# Designing an antibody against argininosuccinate synthase

An arginine on a helix marks this site on argininosuccinate synthase from Actinomycetes. The starting antibody Fv surrounds it with acidic and aromatic side chains, while its heavy chain also reaches a largely hydrophobic strand nearby.

Target sequence: MNDHPVHAVVTFDEGVPVAVDGETLTVPEAVRELNFRAGVVRSSLGSVALRVARTAIRGGSGEVDITLLEGRVVGIVARSEESLYDFAS

Starting antibody: VH: QVQLVQSGAEVKKPGSSVKVSCKASGGTSSLSILHWVRQAPGQGLEWMGEILSDVGRTDYNQRFKGRVTITADESTSTAYMELSSLRSEDTAVYYCARANLNDPPFAMDIWGQGTLVTVSS VL: DIVMTQTPLSLSVTPGQPASISCRSSQSLLDEFGFNSLHWYLQKPGQSPQLLIYEVSNRFSGVPDRFSGSGSGTDFTLKISRVEAEDVGVYYCMQSEQRPPTFGQGTKLEIK

Folding the sequences together gives this model.
């Protein structure tokens, strides 16, 4: 388990994770990728992290930057398409 | 240990509004959803809405659309639920409840003590 | 909205005997991440609800091991292997898979 913060940017399309750091992945692949970055195997961490990220954009579309530390989600920055539209106005 | 302490009981007239506070104290901050749930006398639990900490994003039960507003003041660790256009059917105990996003994930593991709101003429 | 249906709505149990409460959802609670977002709460007389079981079968901290949860998809069960006097109250299931989160009607457990 890593003792340094680990970042991942998850891309969602209508509540479905479709990429991590711009690389297209299936949901199982995204779960494994997040576990790998956190230094864990066969852990619920990756799935929890994706569910937390999905919550931050209320099941919409956009990007969520998640921070993992010591087997937990410790930070979220969400950039939904709804938020991007608001910034552009 | 995180605790949720709510404001005291209120008696309101129909057509008015009520604002219930929920202050978090103790323990360490973590990513969470703060829910508002009500219980009419002798009845079950009804979800009203939520606010996601650090993001500030709210979501509401459509049954209350337009009447419920949930806000938070990060500087005082206090959330508020305001219910407007009160009716006698809104007489209930109002709870705030925290769902931790990490452990246990998505379950309401900490509940406030409840705030009785009585709506009568 | 997902409708959560509990049976029975009332249960009277001799101390030391088992109890079983069923919760059925109108739609599957199994998500794309492999979780069933189904939780159980107990509201003791005069108290706020308290978490017993999260995600079907995980006992919350401090919950006695006589409480267990099981099920998947649409059918879920809470079991108490030996009911004690302190177990009286109303039991609620709740789904958190879809918005809005919804509760079952509650099952009142009494000691006879």
């Amino acid at each position: 388990m890593n003792d340094h913060p680990v970042h991942a940017v998850v891309t969602f399309d209508e509540g479905v994770p479709v990429a991590v750091d711009g690389e297209t992945l299936t949901v199982p692949e995204a779960v494994r990728e997040l576990n790998f970055r956190a230094g864990v195997v066969r852990s619920s961490l990756g799935s929890v992290a994706l569910r937390v990220a999905r919550t931050a954009i209320r099941g919409g579309s956009g990007e969520v930057d998640i921070t993992l530390l010591e087997g937990r989600v410790v930070g979220i920055v969400a950039r939904s398409e709804e938020s991007l539209y608001d910034f552009a106005s | 240990q995180v605790q949720l302490v709510q404001s005291g009981a209120e008696v309101k007239k129909p057509g008015s509004s009520v604002k219930v506070s929920c202050k978090a104290s103790g323990g360490t901050s973590s990513l969470s959803i703060l829910h508002w749930v009500r219980q009419a006398p002798g009845q079950g639990l009804e979800w009203m809405g939520e606010i996601l900490s650090d993001v500030g994003r709210t979501d509401y039960n459509q049954r209350f659309k337009g009447r419920v507003t949930i806000t938070a003041d990060e500087s005082t660790s206090t959330a508020y639920m305001e219910l407007s256009s009160l009716r006698s059917e809104d007489t209930a105990v109002y709870y705030c409840a925290r769902a931790n996003l990490n452990d246990p994930p998505f379950a309401m593991d900490i509940w406030g003590q409840g705030t009785l709101v009585t709506v009568s003429s | 909205d997902i409708v959560m249906t509990q049976t029975p709505l009332s249960l009277s149990v001799t101390p030391g005997q088992p109890a079983s409460i069923s919760c059925r959802s109108s739609q599957s609670l199994l998500d794309e991440f492999g979780f069933n977002s189904l939780h159980w709460y107990l509201q003791k007389p005069g108290q706020s609800p308290q978490l017993l079981i999260y995600e079907v079968s995980n006992r919350f901290s401090g919950v006695p091991d006589r409480f267990s949860g099981s099920g998947s998809g649409t059918d879920f069960t809470l079991k108490i292997s030996r009911v004690e006097a302190e177990d009286v109250g109303v039991y609620y299931c709740m789904q958190s898979e879809q918005r809005p989160p919804t509760f079952g009607q509650g099952t009142k457990l009494e000691i006879k």

Every structure here, and every gain, loss or tie, is computed rather than measured. Numbering runs sequentially along each chain, and the parent is the best design so far.

## Round 1

Q: What does heavy-chain Leu31 to Ile do in CDR-H1?

A: It is predicted to be harmless, and the parent stays. Leucine lies along the target strand from Val73 to Ile76. Isoleucine, equally hydrophobic but branched nearer the backbone, loses target Val73 and keeps the rest.

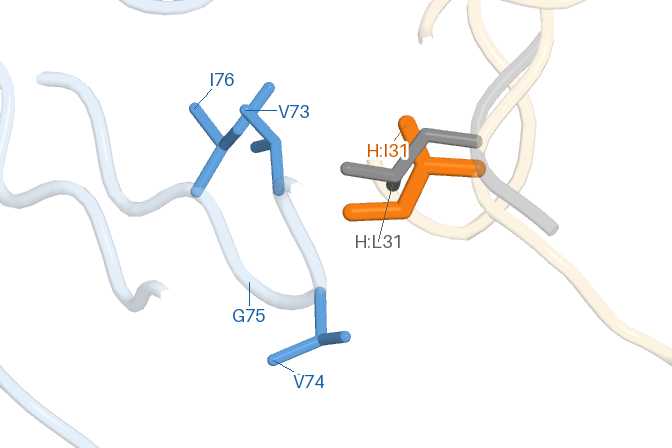
Heavy-chain Leu31 (gray) to Ile (orange), with target Val73, Val74, Gly75 and Ile76 (blue). Here and below, any dashes link polar atoms that lie close in one sampled model; the discussion ignores those that don't recur across predictions.

## Round 2

Q: How do light-chain Asp31 to His and Phe33 to Lys fare in CDR-L1?

A: They are predicted to impair binding severely and are dropped. In the parent, the aspartate forms a salt bridge with target Arg51, and the phenylalanine nestles among target Pro17, Val27, Leu50, Arg51 and Arg54. The variant cannot be placed reliably, but removing an acid and adding positive charge near arginines plausibly causes repulsion.

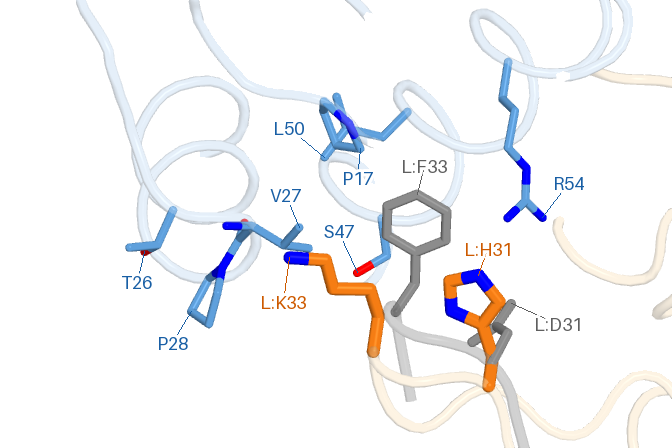
Light-chain Asp31 to His and Phe33 to Lys, overlaid on the parent's pose near target Pro17, Val27, Leu50 and Arg54.

## Round 3

Q: What if heavy-chain Leu31 to Ile comes with heavy-chain Arg57 to Lys in CDR-H2?

A: Predicted binding hardly changes, so neither is kept. Isoleucine again loses target Val73. Lysine still rests against target Arg58, giving up both a hydrogen bond to target Ser83 and a close approach of like charges, effects that may cancel.

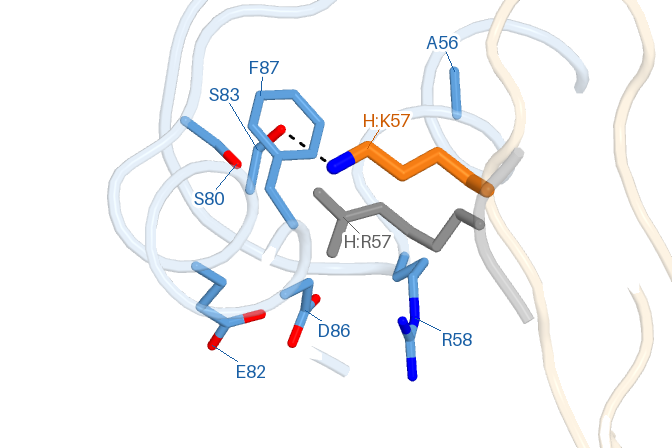
Heavy-chain Arg57 to Lys, with target Ala56, Arg58 and Ser83.

## Round 4

Q: What follows from heavy-chain Leu52 to Phe in CDR-H2?

A: It is predicted to improve binding greatly, making a new parent. Both side chains touch target Ala56, but now heavy-chain Val55 does too, and heavy-chain Asp59 forms a salt bridge with target Arg58. Although heavy-chain Leu31 loses target Ile76, the larger ring may seat its own loop better.

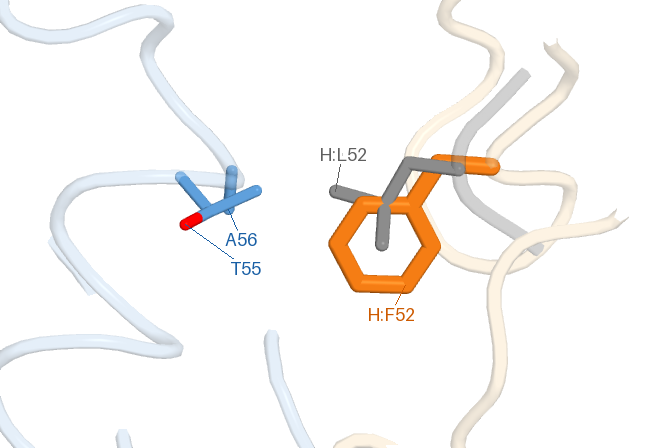
Heavy-chain Leu52 to Phe, with target Thr55 and Ala56.

## Round 5

Q: How does heavy-chain Leu31 to Ile behave in this parent?

A: The prediction is neutral, and leucine stays. Contact with target Val73 persists while target Val74 is exchanged for Ile76, apparently an even hydrophobic trade.

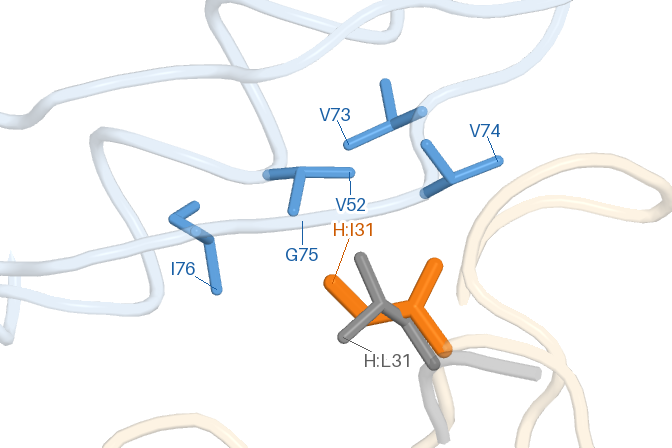
Heavy-chain Leu31 to Ile, with target Val52 and Val73 through Ile76.

## Round 6

Q: What about heavy-chain Asp54 to Ala in CDR-H2 with light-chain Glu32 to Ile in CDR-L1?

A: The pair is predicted to be helpful, and both carry forward. Heavy-chain residue 54 only grazes target Ile76 in either form. Light-chain residue 32 swaps a salt bridge with target Arg54 for hydrophobic contact with target Val16. Shedding charge beside nonpolar surface may help at either position.

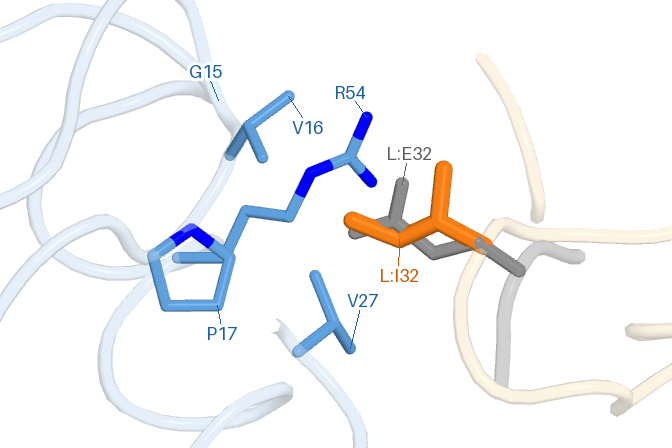
Light-chain Glu32 to Ile, with target Val16, Pro17 and Arg54.

## Round 7

Q: What happens when heavy-chain Leu31 to Ile joins heavy-chain Pro105 to Gly in CDR-H3?

A: Together they are predicted to improve binding, and both enter the parent. Isoleucine keeps leucine's contacts with target Val73 through Gly75 and adds target Val52 and Ile76. Proline brushes target Val48 and Arg51, whereas glycine makes no lasting contact.

Elsewhere, heavy-chain Arg57 and light-chain Arg99 gain hydrogen bonds to target Thr55, and heavy-chain Phe106 leaves target Val52. Since isoleucine alone is neutral in earlier parents, glycine's flexibility may let the interface settle, though it is never tested alone.

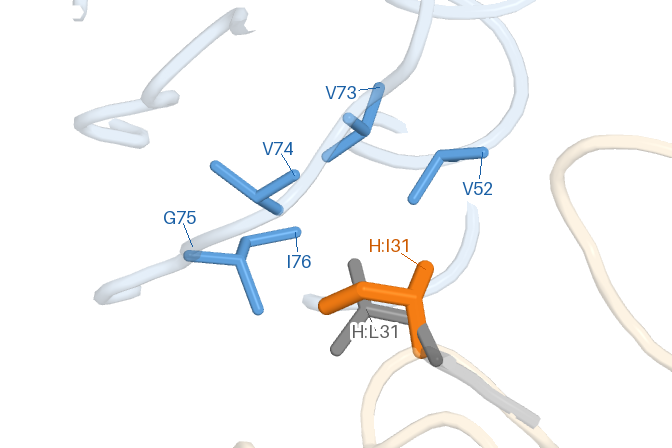
Heavy-chain Leu31 to Ile, beside target Val52 and Val73 through Ile76.

## Round 8

Q: Does heavy-chain Ser30 to Asp in CDR-H1 matter?

A: It is predicted to make little difference and is not kept. Serine skims target Val74, while aspartate forms a salt bridge with target Arg72. That attraction may only repay the cost of stripping water from the charges.

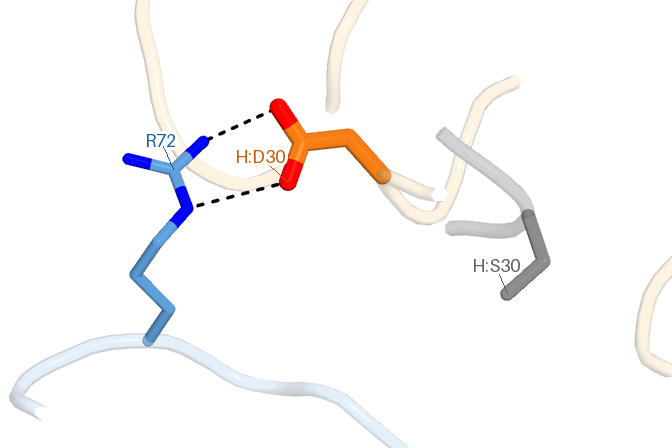
Heavy-chain Ser30 to Asp near target Arg72, with the parent overlaid on the new pose.

## Round 9

Q: How does heavy-chain Ile31 to Met compare?

A: Methionine is predicted to be harmless, but does not displace isoleucine. It covers target Val73 through Ile76 while losing target Val52, and light-chain Arg99 loses its bond to target Thr55. Hydrophobic cover of the strand seems sufficient.

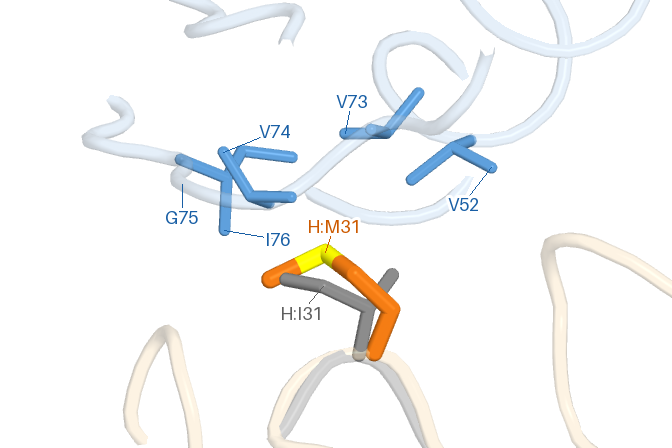
Heavy-chain Ile31 to Met, with target Val52 and Val73 through Ile76.

## Round 10

Q: What comes of heavy-chain Ser30 to Met plus light-chain Phe35 to Trp in CDR-L1?

A: Modelled binding is about the same, so the parent stands. Methionine, like serine, scarcely reaches target Val74. Tryptophan keeps target Arg51 and trades target Ser47 for Ser44 and Val48, suggesting room for a larger ring.

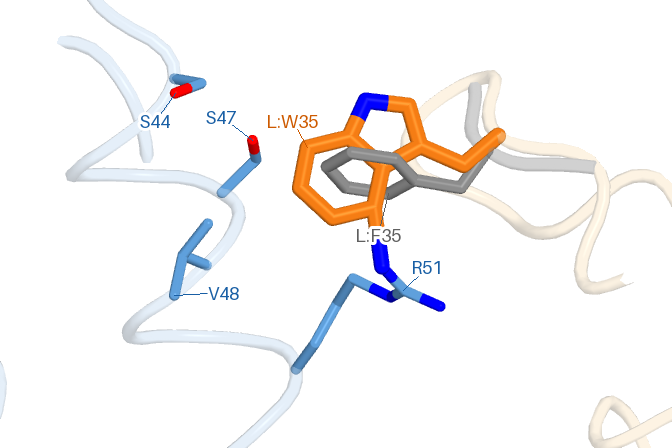
Light-chain Phe35 to Trp, with target Ser44, Ser47, Val48 and Arg51.

## Round 11

Q: What is the effect of heavy-chain Arg57 to Lys with heavy-chain Leu101 to Ile in CDR-H3?

A: The combination is predicted to be very harmful and is discarded. Lysine lacks arginine's hydrogen bonds to the backbone and side chain of target Thr55. Light-chain Arg99 also releases that threonine, and heavy-chain Asp59 loses its salt bridge. The new isoleucine keeps target Val52 and gains target Val73, which heavy-chain Ile31 loses. The broken polar network is a plausible cause, but either mutation could contribute.

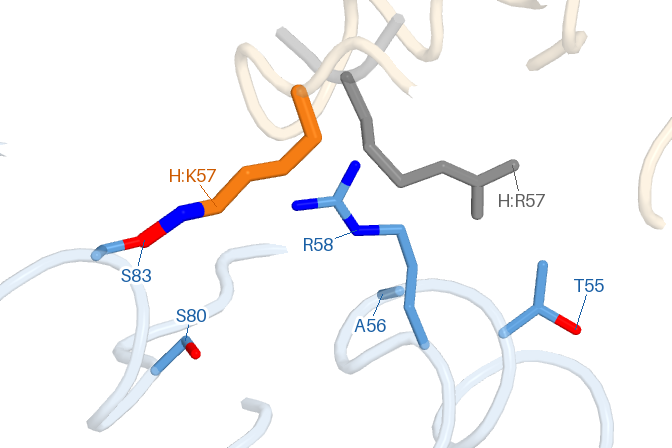
Heavy-chain Arg57 to Lys, with target Thr55, Ala56 and Arg58.

## Round 12

Q: Where do heavy-chain Arg57 to Leu and light-chain Phe33 to Ile lead?

A: They are predicted to impair binding, and neither is retained. Leucine's side chain cannot hydrogen-bond to target Thr55. Isoleucine keeps target Leu50 and Arg51 and adds Ser47, but misses Pro17, Val27 and Arg54. Salt bridges also vanish between heavy-chain Asp59 and target Arg58, and between light-chain Asp31 and target Arg51, so both chains may share the cost.

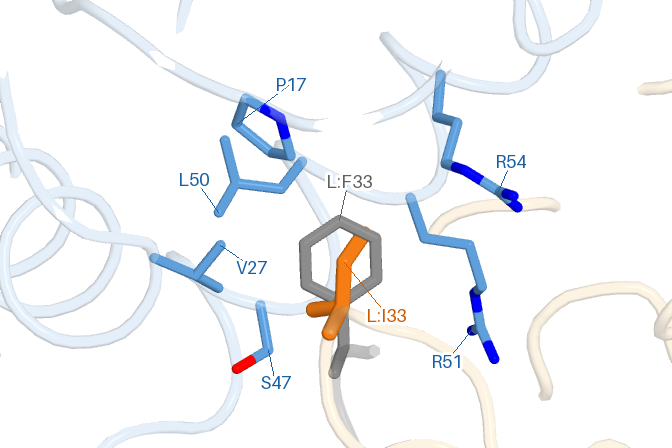
Light-chain Phe33 to Ile, with target Pro17, Val27, Ser47, Leu50, Arg51 and Arg54.

## Round 13

Q: And light-chain Phe33 to Gln alone?

A: This mutation is predicted to be harmless, leaving the parent in place. Glutamine gives up most of the ring's contacts but stays against target Leu50 and hydrogen-bonds to the backbone and side chain of target Ser47. Polar bonds apparently compensate for lost packing.

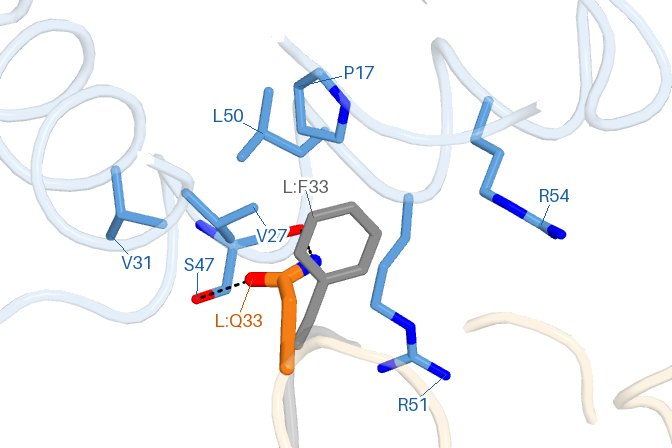
Light-chain Phe33 to Gln, with target Pro17, Ser47, Leu50 and Arg51.

## Round 14

Q: What do heavy-chain Asn102 to Val in CDR-H3 and light-chain Ile32 to Val do?

A: They are predicted to impair binding sharply and are set aside. Asparagine lies against target Arg72 and Val73, hydrogen-bonding to the latter's backbone. Valine cannot make that bond and touches target Val48 instead, while hydrogen bonds to the target Thr55 side chain also disappear. Light-chain residue 32 has only glancing contacts either way, so the heavy-chain mutation is the likelier cause.

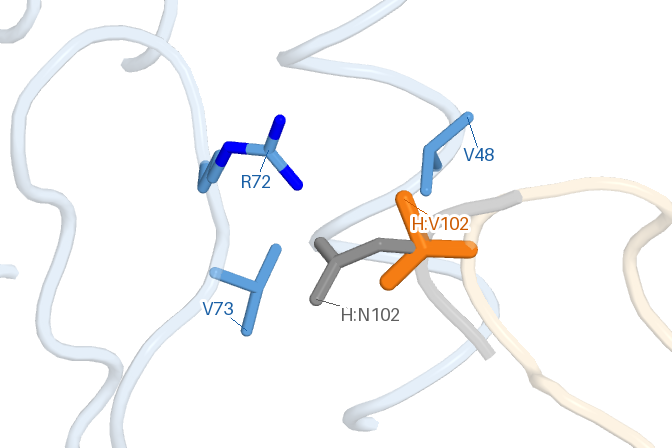
Heavy-chain Asn102 to Val, with target Val48, Arg72 and Val73.

## Round 15

Q: How does heavy-chain Arg57 to Lys fare with heavy-chain Asp103 to Glu in CDR-H3?

A: This pair is predicted to be harmful and is not adopted. Neither acid contacts the target consistently. Lysine again forfeits the bonds to target Thr55, as does light-chain Arg99, and light-chain Asp31 loses its bridge to target Arg51. This points toward the lysine without isolating it.

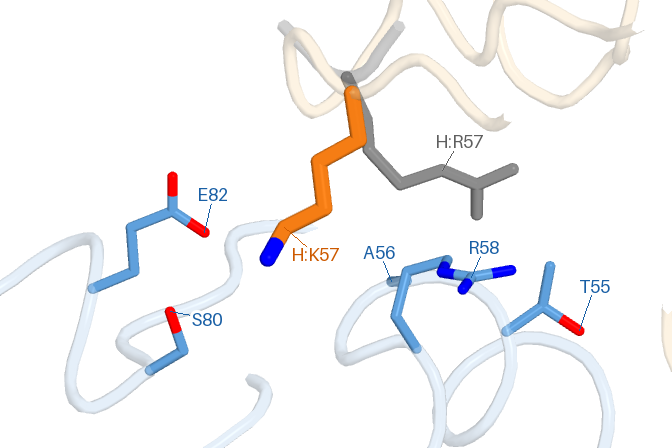
Heavy-chain Arg57 to Lys, beside target Thr55, Ala56 and Arg58.

## Round 16

Q: What does heavy-chain Ile31 to Val change?

A: Predicted binding holds steady, and isoleucine remains. The shorter valine keeps target Val73 and Val74 but loses Val52, Gly75 and Ile76. The contacts do not explain why this costs so little.

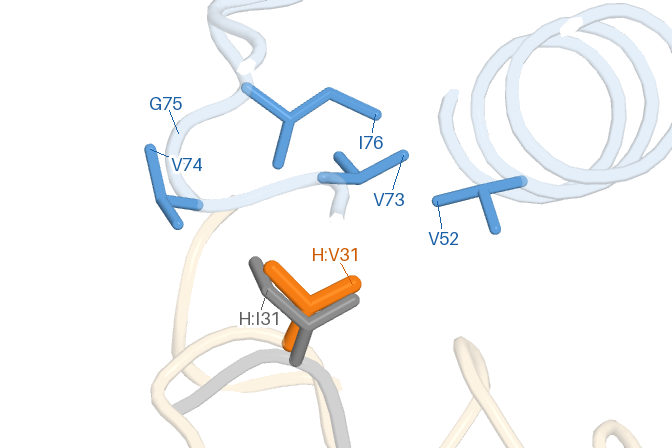
Heavy-chain Ile31 to Val, with target Val52 and Val73 through Ile76.

## What the target wants

The best design comes from round 7 and is predicted to bind far better than the start, with a confidently modelled interface. It carries heavy-chain Leu31 to Ile, Leu52 to Phe, Asp54 to Ala and Pro105 to Gly, plus light-chain Glu32 to Ile.

Final antibody: VH: QVQLVQSGAEVKKPGSSVKVSCKASGGTSSISILHWVRQAPGQGLEWMGEIFSAVGRTDYNQRFKGRVTITADESTSTAYMELSSLRSEDTAVYYCARANLNDPGFAMDIWGQGTLVTVSS VL: DIVMTQTPLSLSVTPGQPASISCRSSQSLLDIFGFNSLHWYLQKPGQSPQLLIYEVSNRFSGVPDRFSGSGSGTDFTLKISRVEAEDVGVYYCMQSEQRPPTFGQGTKLEIK

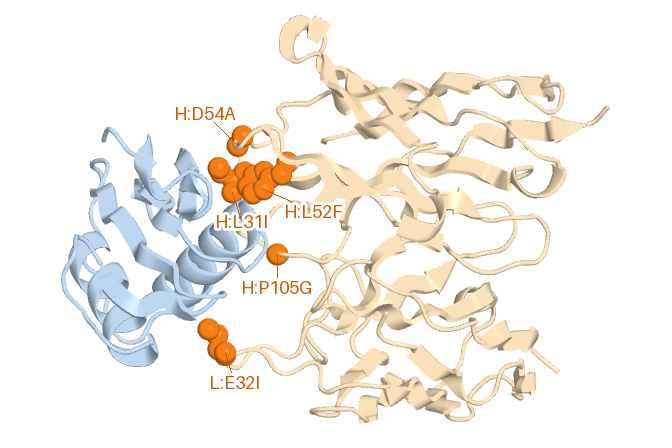
The final complex, with the target pale blue, the antibody pale orange and mutated side chains as orange spheres.

The predictions most clearly favor aromatic heavy-chain Phe52 against target Thr55 and Ala56. They also favor specific polar partners: heavy-chain Arg57 for target Thr55, heavy-chain Asp59 for target Arg58, and heavy-chain Asn102 for the backbone of target Val73. Around target Arg51, the favored design keeps acidic light-chain Asp31 and Glu55, with rings at light-chain 35 and heavy-chain 106. Heavy-chain 31 accepts several hydrophobic side chains, and light-chain 33 accepts phenylalanine or glutamine.

Judging from paired mutations, the predictions argue against adding positive charge near target Arg51, making heavy-chain 102 nonpolar, or replacing heavy-chain Arg57 once it bonds to target Thr55.